The target is 4-oxalocrotonate tautomerase from Gammaproteobacteria, possibly just one domain of it. Its site is a mostly helical surface where nonpolar side chains lie beside polar and charged ones.

Target sequence: MADLLAWIKSREEIVIMPKLDLTLNTQLPEEEVKKVVTELTSLTQVLLGKDPKVTRIHIYQNRSQCFVNAAYINESSVFDLVIYITKGTNTEEQKAQWLLATYQFLSEVLGGRGSQQPNYISIFELDARNWGYNGLSQYTRNH

The binder is a nanobody, starting from: QVQLQESGGGLVQAGGSLRLSCAASGNTSNIVRMGWYRQAPGKEREFVAAIVLDILPNYADSVKGRFTISRDNAKNTVYLQMNSLKPEDTAVYYCASRWGRYWGQGTQVTVSS

Computed backbone of the complex, before any changes:
Amino acid sequence: MADLLAWIKSREEIVIMPKLDLTLNTQLPEEEVKKVVTELTSLTQVLLGKDPKVTRIHIYQNRSQCFVNAAYINESSVFDLVIYITKGTNTEEQKAQWLLATYQFLSEVLGGRGSQQPNYISIFELDARNWGYNGLSQYTRNH
Amino acid sequence: QVQLQESGGGLVQAGGSLRLSCAASGNTSNIVRMGWYRQAPGKEREFVAAIVLDILPNYADSVKGRFTISRDNAKNTVYLQMNSLKPEDTAVYYCASRWGRYWGQGTQVTVSS
Repeated sequence: MADLLAWIKSREEIVIMPKLDLTLNTQLPEEEVKKVVTELTSLTQVLLGKDPKVTRIHIYQNRSQCFVNAAYINESSVFDLVIYITKGTNTEEQKAQWLLATYQFLSEVLGGRGSQQPNYISIFELDARNWGYNGLSQYTRNH
Repeated sequence: QVQLQESGGGLVQAGGSLRLSCAASGNTSNIVRMGWYRQAPGKEREFVAAIVLDILPNYADSVKGRFTISRDNAKNTVYLQMNSLKPEDTAVYYCASRWGRYWGQGTQVTVSS
């Protein structure tokens, strides 16, 4: 606990708000959405050292069509998760642990476990100069 | 493909302590989260505590300050130290991994007044 908190504080100047986009081919009850965003926030804090107060998650629960080999998928849950982080703020081990943990969690709670279709989880690393918020890059905010 | 075995349950007087253990065996190399749930007779199973790796514990409000979860990653074993036990803590305690993908058989904890 103390070692993680110290690590987070030492990285605070570089570790800046992640953004997560979760796309589902199903609609979740509001209670389940709350459970999902709470746990994704926790895993992102523990495994990537990101501050939960600035971790944004968008949930896309639309009726969008999903196709594989040009065939419509409608009998099983699939999910797609993307996270955007600043390049160089996470190690390969941290990223691997995050990919595994988020897959295991989402598989269990969203029914992706045993799905015949792959469930994609992607990490987009952006140069600090190439993204930001409220009109300033992440680079500008830390320099 | 993961087996979970609880131990350490029993009968204890109110105010007493117990320490539960849960050993994971099988394909354990990818277990990130382990935890404890409990079920009293006639009630739904409820969350007690969980830990991600050996770093971030999380507790149900009803047990905060009394229970401590810890984990030995090398042994793939999670522990629940239960102090200041109350009769309302009486339940079957279940170990779970991977957010409930795998469950143990449960161990009975009975707290007498």

Numbering runs sequentially along each chain, not by an antibody scheme. At the outset, the binder's CDR1 meets target Leu100, Ala101, Gln104 and Glu39, while CDR2 lies against Leu43, Val46 and Leu47. CDR3 spans from Glu39 to Glu108 and Arg113. All structures and binding effects here are computed, not measured. Each trial mutates the binder and is compared with the working design, the best so far.

What does tyrosine in place of Gly100, in CDR3, do?

Prediction: Predicted affinity holds about level, and glycine stays. Glycine only grazes target Glu108, while tyrosine forms a backbone hydrogen bond to it. Neighboring binder residues both gain and lose contacts with Glu108, which may even out.

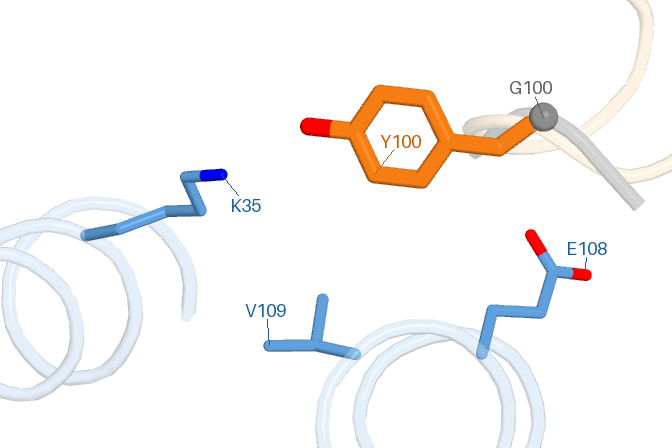
Tyrosine (orange) in place of Gly100 (gray), with target Lys35, Glu108 and Val109 (blue). Dashes in these pictures mark polar contacts in a single prediction; only those that persist from model to model count as bonds in the text.

How does tyrosine in place of Arg98, in CDR3, fare?

Prediction: The variant is predicted to bind more weakly, so arginine stays. Arginine rests against target Gln104, but the tyrosine variant has no reliable pose. A rigid ring may fit less easily than a flexible chain.

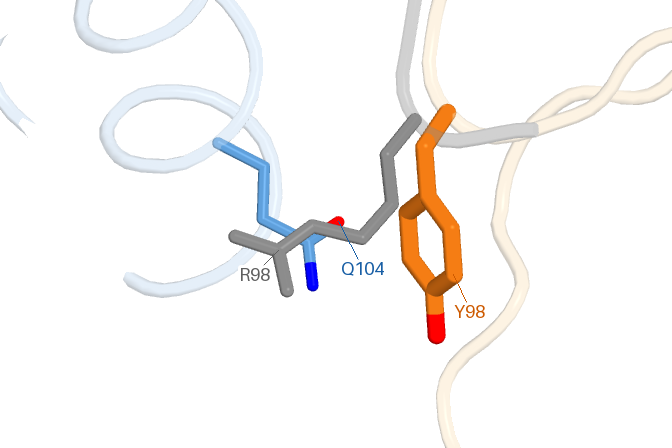
Tyrosine in place of Arg98, with target Gln104.

What about phenylalanine in place of Leu53, in CDR2?

Prediction: Predicted affinity rises, and this becomes the working design. Leucine touches target Leu47; phenylalanine also reaches Gln97 and Leu100, probably covering more nonpolar surface. Elsewhere, binder Arg98 gains a salt bridge to Glu108 and Val32 meets Gln104, while Val52 leaves Val46.

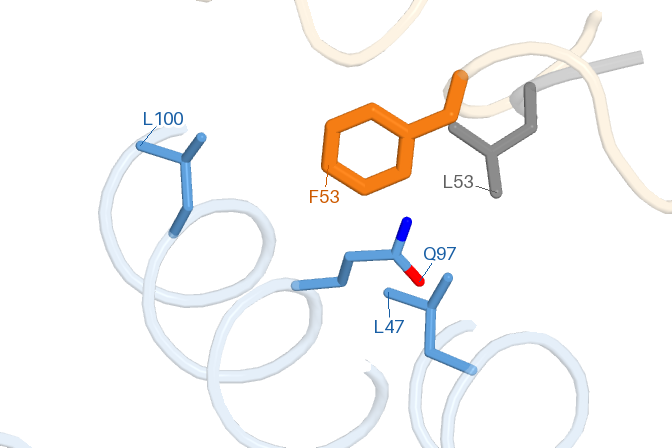
Phenylalanine in place of Leu53, with target Leu47, Gln97 and Leu100.

What follows from glycine in place of Phe53?

Prediction: Predicted affinity falls sharply, and phenylalanine is kept. The ring's contacts with target Leu47, Gln97 and Leu100 vanish, and glycine merely brushes Val46. The binder shifts, and CDR1 loses contacts with Leu100 and Gln104, suggesting that the ring helps set the pose.

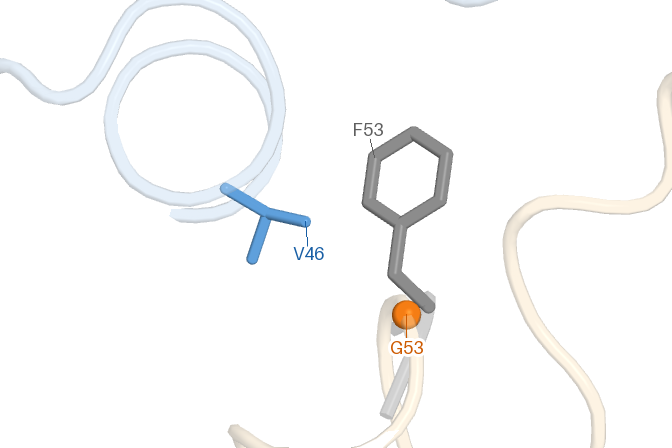
Glycine in place of Phe53, with target Val46 and the old binder laid onto the new pose.

How does methionine in place of Val32, in CDR1, compare?

Prediction: It is predicted to bind far more weakly, so valine remains. Valine nestles against target Leu100, Ala101 and Gln104. Methionine yields no dependable pose, perhaps because its longer chain lacks room.

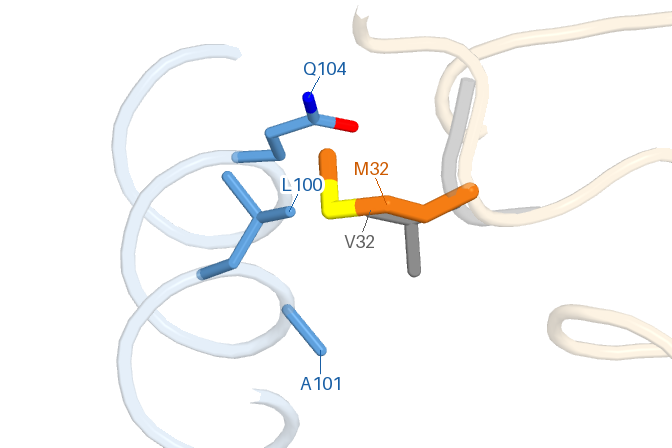
Methionine in place of Val32, laid onto the earlier pose, with target Leu100, Ala101 and Gln104.

What happens with asparagine in place of Phe53?

Prediction: Predicted affinity falls, and the mutation is dropped. Asparagine hydrogen-bonds to target Gln97 but gives up Leu47 and Leu100, and binder Arg98 loses its salt bridge. A small polar group seems a poor substitute for a ring between leucines.

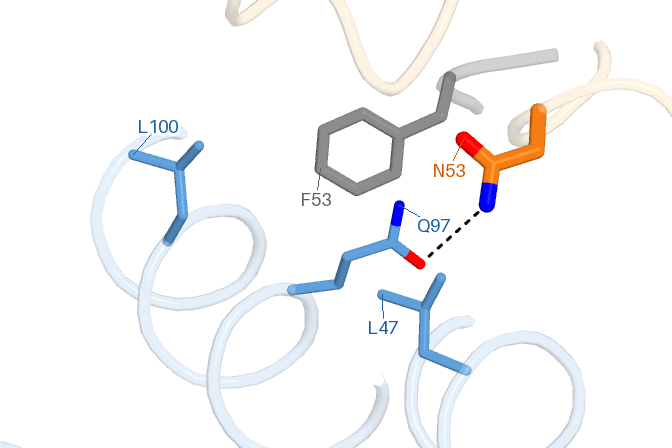
Asparagine in place of Phe53, with target Leu47, Gln97 and Leu100.

And valine in place of Trp99, in CDR3?

Prediction: The design is predicted to bind much more weakly, so tryptophan stays. Tryptophan hydrogen-bonds to target Glu39 and lies against it, Leu43, Gln104 and Phe105. Valine has neither that breadth nor a side-chain donor, which may be why no convincing pose emerges.

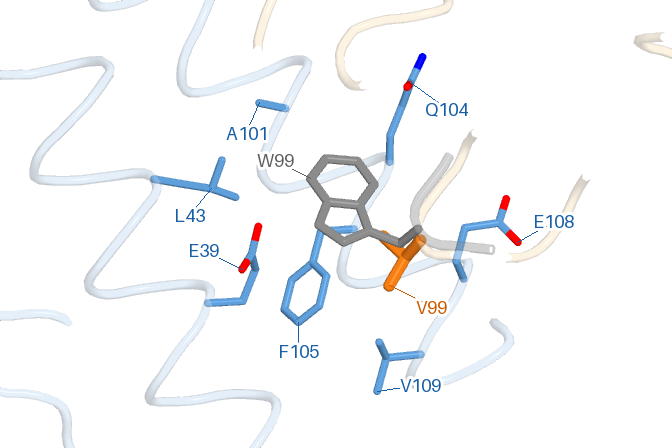
Valine in place of Trp99, laid onto the earlier pose, with target Glu39, Leu43, Gln104 and Phe105.

What does tyrosine in place of Phe53 bring?

Prediction: Predicted affinity falls, leaving phenylalanine in place. Tyrosine retains target Leu47 and Gln97 and hydrogen-bonds to the Gln97 backbone, but loses Leu100. Binder Arg98 also parts from Glu108, so the cost may not be purely local.

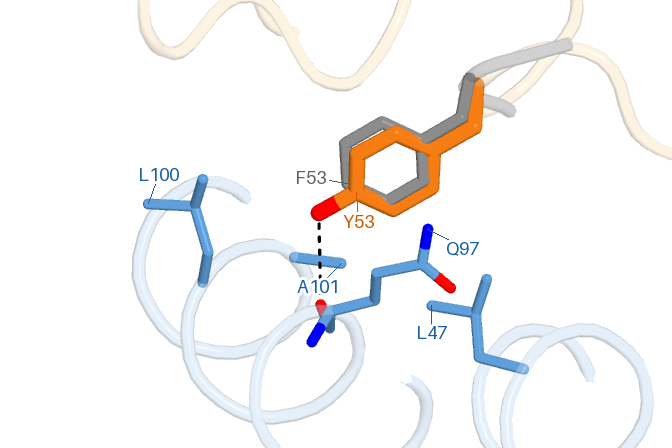
Tyrosine in place of Phe53, with target Leu47, Gln97, Leu100 and Ala101.

How does asparagine in place of Arg98 fare?

Prediction: This variant is predicted to bind more tightly and becomes the working design. Arginine's salt bridge to target Glu108 gives way to a hydrogen bond from asparagine to Gln104, while binder Asn30 loses its hold on Leu100 and Gln104. A compact polar side chain may fit better, though the contacts alone do not explain the gain.

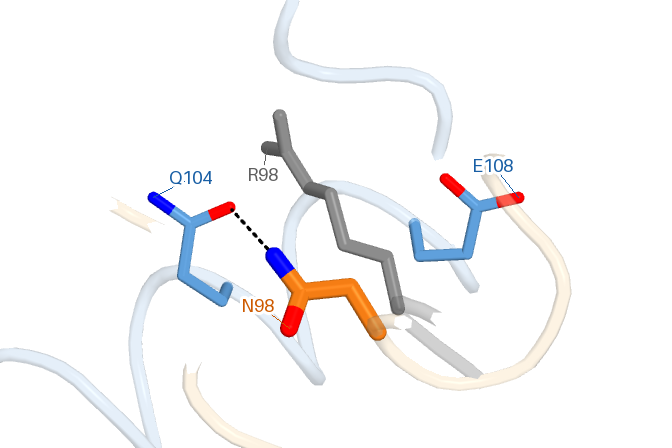
Asparagine in place of Arg98, with target Gln104 and Glu108.

What about glutamine in place of Asn30, in CDR1?

Prediction: Predicted affinity is essentially unchanged, and Asn30 stays. Asparagine now only skims target Leu100 and Gln104, and glutamine skims just Gln104, so neither seems to contribute much.

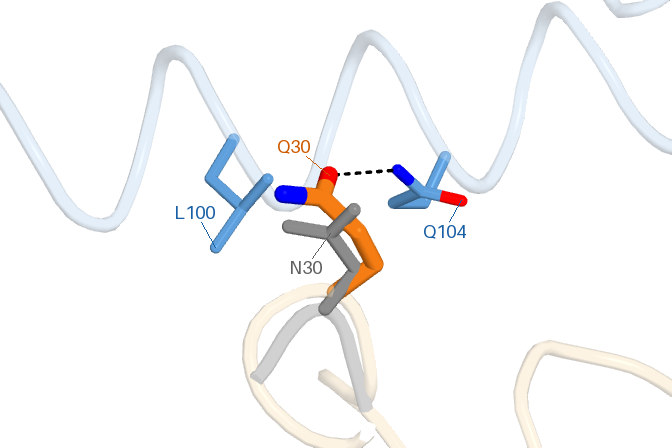
Glutamine in place of Asn30, with target Leu100 and Gln104.

What comes of isoleucine in place of Val52, in CDR2?

Prediction: The two are predicted to bind about equally, so valine is retained. Valine touches target Leu43 and Leu47, isoleucine only Leu47. Either branched, nonpolar side chain appears to suit this patch.

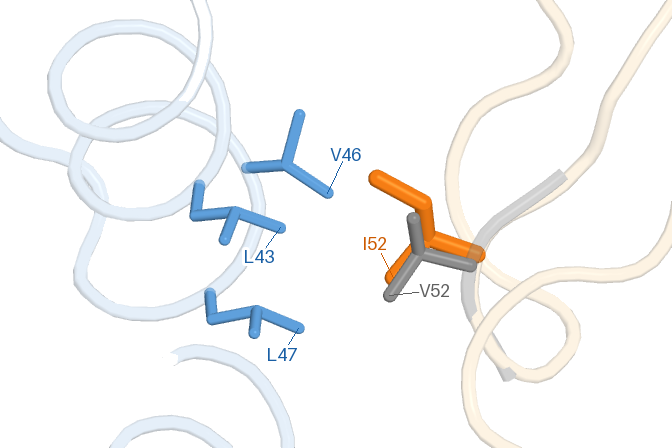
Isoleucine in place of Val52, with target Leu43, Val46 and Leu47.

What happens with tyrosine in place of Asn98?

Prediction: Predicted affinity falls, and asparagine stays. Tyrosine leans on target Gln104 without asparagine's hydrogen bond, although binder Asn30 regains its backbone bond there. As before, this large ring seems ill-suited to the position.

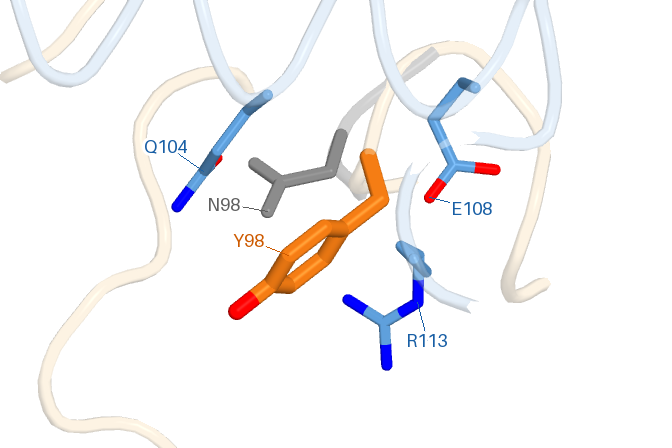
Tyrosine in place of Asn98, with target Gln104, Glu108 and Arg113.

With Asn98 present, how does tyrosine in place of Phe53 compare?

Prediction: Predicted affinity barely moves, and phenylalanine remains. Tyrosine again trades target Leu100 for a hydrogen bond to the Gln97 backbone. This time there is no Arg98 salt bridge to lose, which might explain the different outcome.

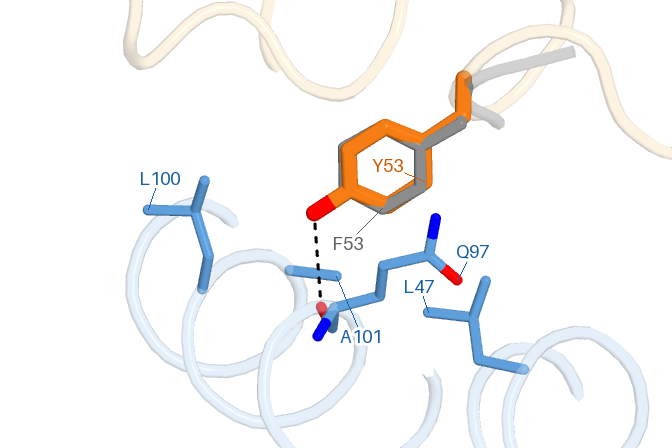
Tyrosine in place of Phe53, with target Leu47, Gln97, Leu100 and Ala101.

What does leucine in place of Pro57, in CDR2, do?

Prediction: Predicted affinity rises, and the mutation joins the working design. Proline makes no lasting target contact, whereas leucine settles against Ser42 and Val46, plausibly extending the nonpolar interface. Binder Ile55 leaves Val46, and Arg33 regains the salt bridge to Glu39 seen at the start.

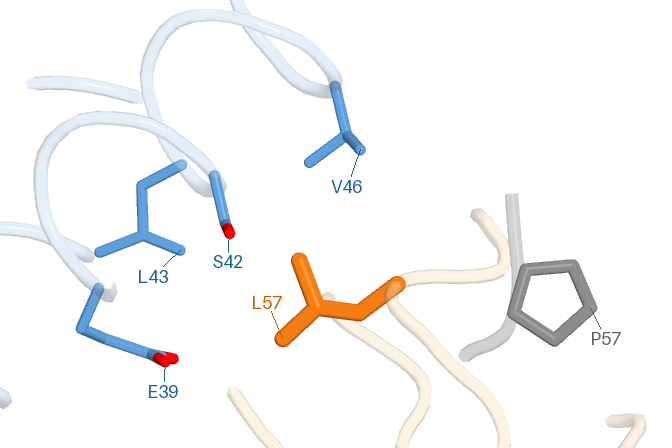
Leucine in place of Pro57, with target Glu39, Ser42, Leu43 and Val46.

And histidine in place of Asn98?

Prediction: It is predicted to bind about as tightly, so asparagine stays. In this working design, asparagine only grazes target Gln104 and Glu108. Histidine sits against both, and binder Asn30 recovers its backbone bond to Gln104, yet these extra contacts bring no clear benefit.

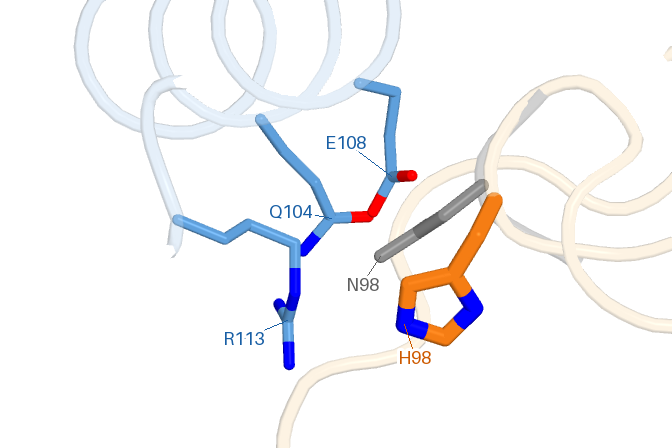
Histidine in place of Asn98, with target Gln104, Glu108 and Arg113.

With Leu57 present too, what about tyrosine in place of Phe53?

Prediction: Predicted affinity stays level, and phenylalanine is kept. The hydrogen bond to the backbone of target Gln97 seems roughly to offset the lost Leu100 contact.

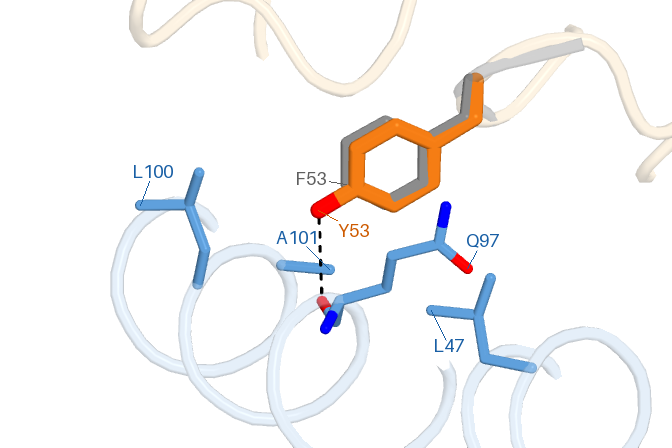
Tyrosine in place of Phe53, with target Leu47, Gln97, Leu100 and Ala101.

How does tryptophan in place of Arg101, in CDR3, fare?

Prediction: Predicted affinity falls steeply, so arginine remains. Arginine lies against target Glu108 and Arg113, despite sharing the latter's charge. Tryptophan keeps Arg113 but swaps Glu108 for Gln104. Losing a positive charge beside the glutamate, or adding rigid bulk, may outweigh any relief from repulsion.

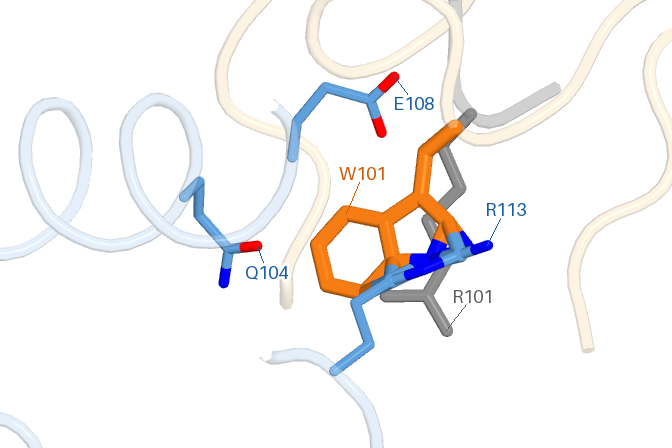
Tryptophan in place of Arg101, with target Gln104, Glu108 and Arg113.

The best design overall carries Phe53, Leu57 and Asn98. It is predicted to bind far more tightly than the starting nanobody, with a confidently modelled interface.

Final sequence: QVQLQESGGGLVQAGGSLRLSCAASGNTSNIVRMGWYRQAPGKEREFVAAIVFDILLNYADSVKGRFTISRDNAKNTVYLQMNSLKPEDTAVYYCASNWGRYWGQGTQVTVSS

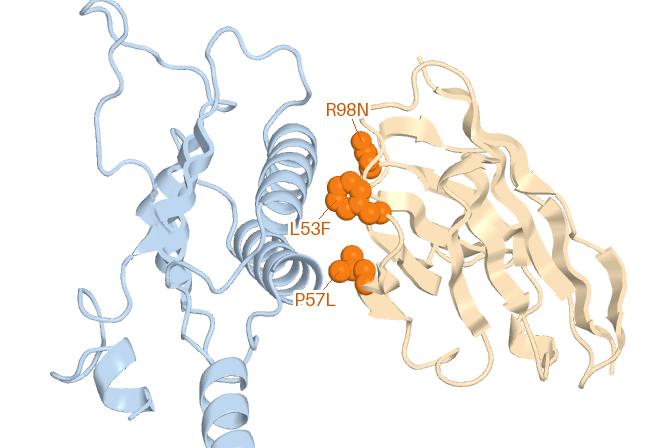
The final complex, with the target pale blue, the binder pale orange and the mutated side chains as orange spheres.

What does this target want from a binder?

The predictions favor nonpolar coverage of its helices. Binder position 53 suits an aromatic ring against target Leu47, Gln97 and Leu100: phenylalanine does best, and tyrosine matches it in the designs with Asn98. Trp99 supplies a broad ring over Leu43, Gln104 and Phe105 and a hydrogen bond to Glu39. Compact Val32 fits against Leu100 and Ala101, Leu57 covers Ser42 and Val46, and position 52 accepts valine or isoleucine.

Around this core, the models favor asparagine or histidine at 98 and arginine at 101, beside target Glu108. Binder Arg33 pairs with Glu39, though no trial tests it. The predictions count against glycine or asparagine at 53, valine at 99, methionine at 32, tyrosine at 98 and tryptophan at 101.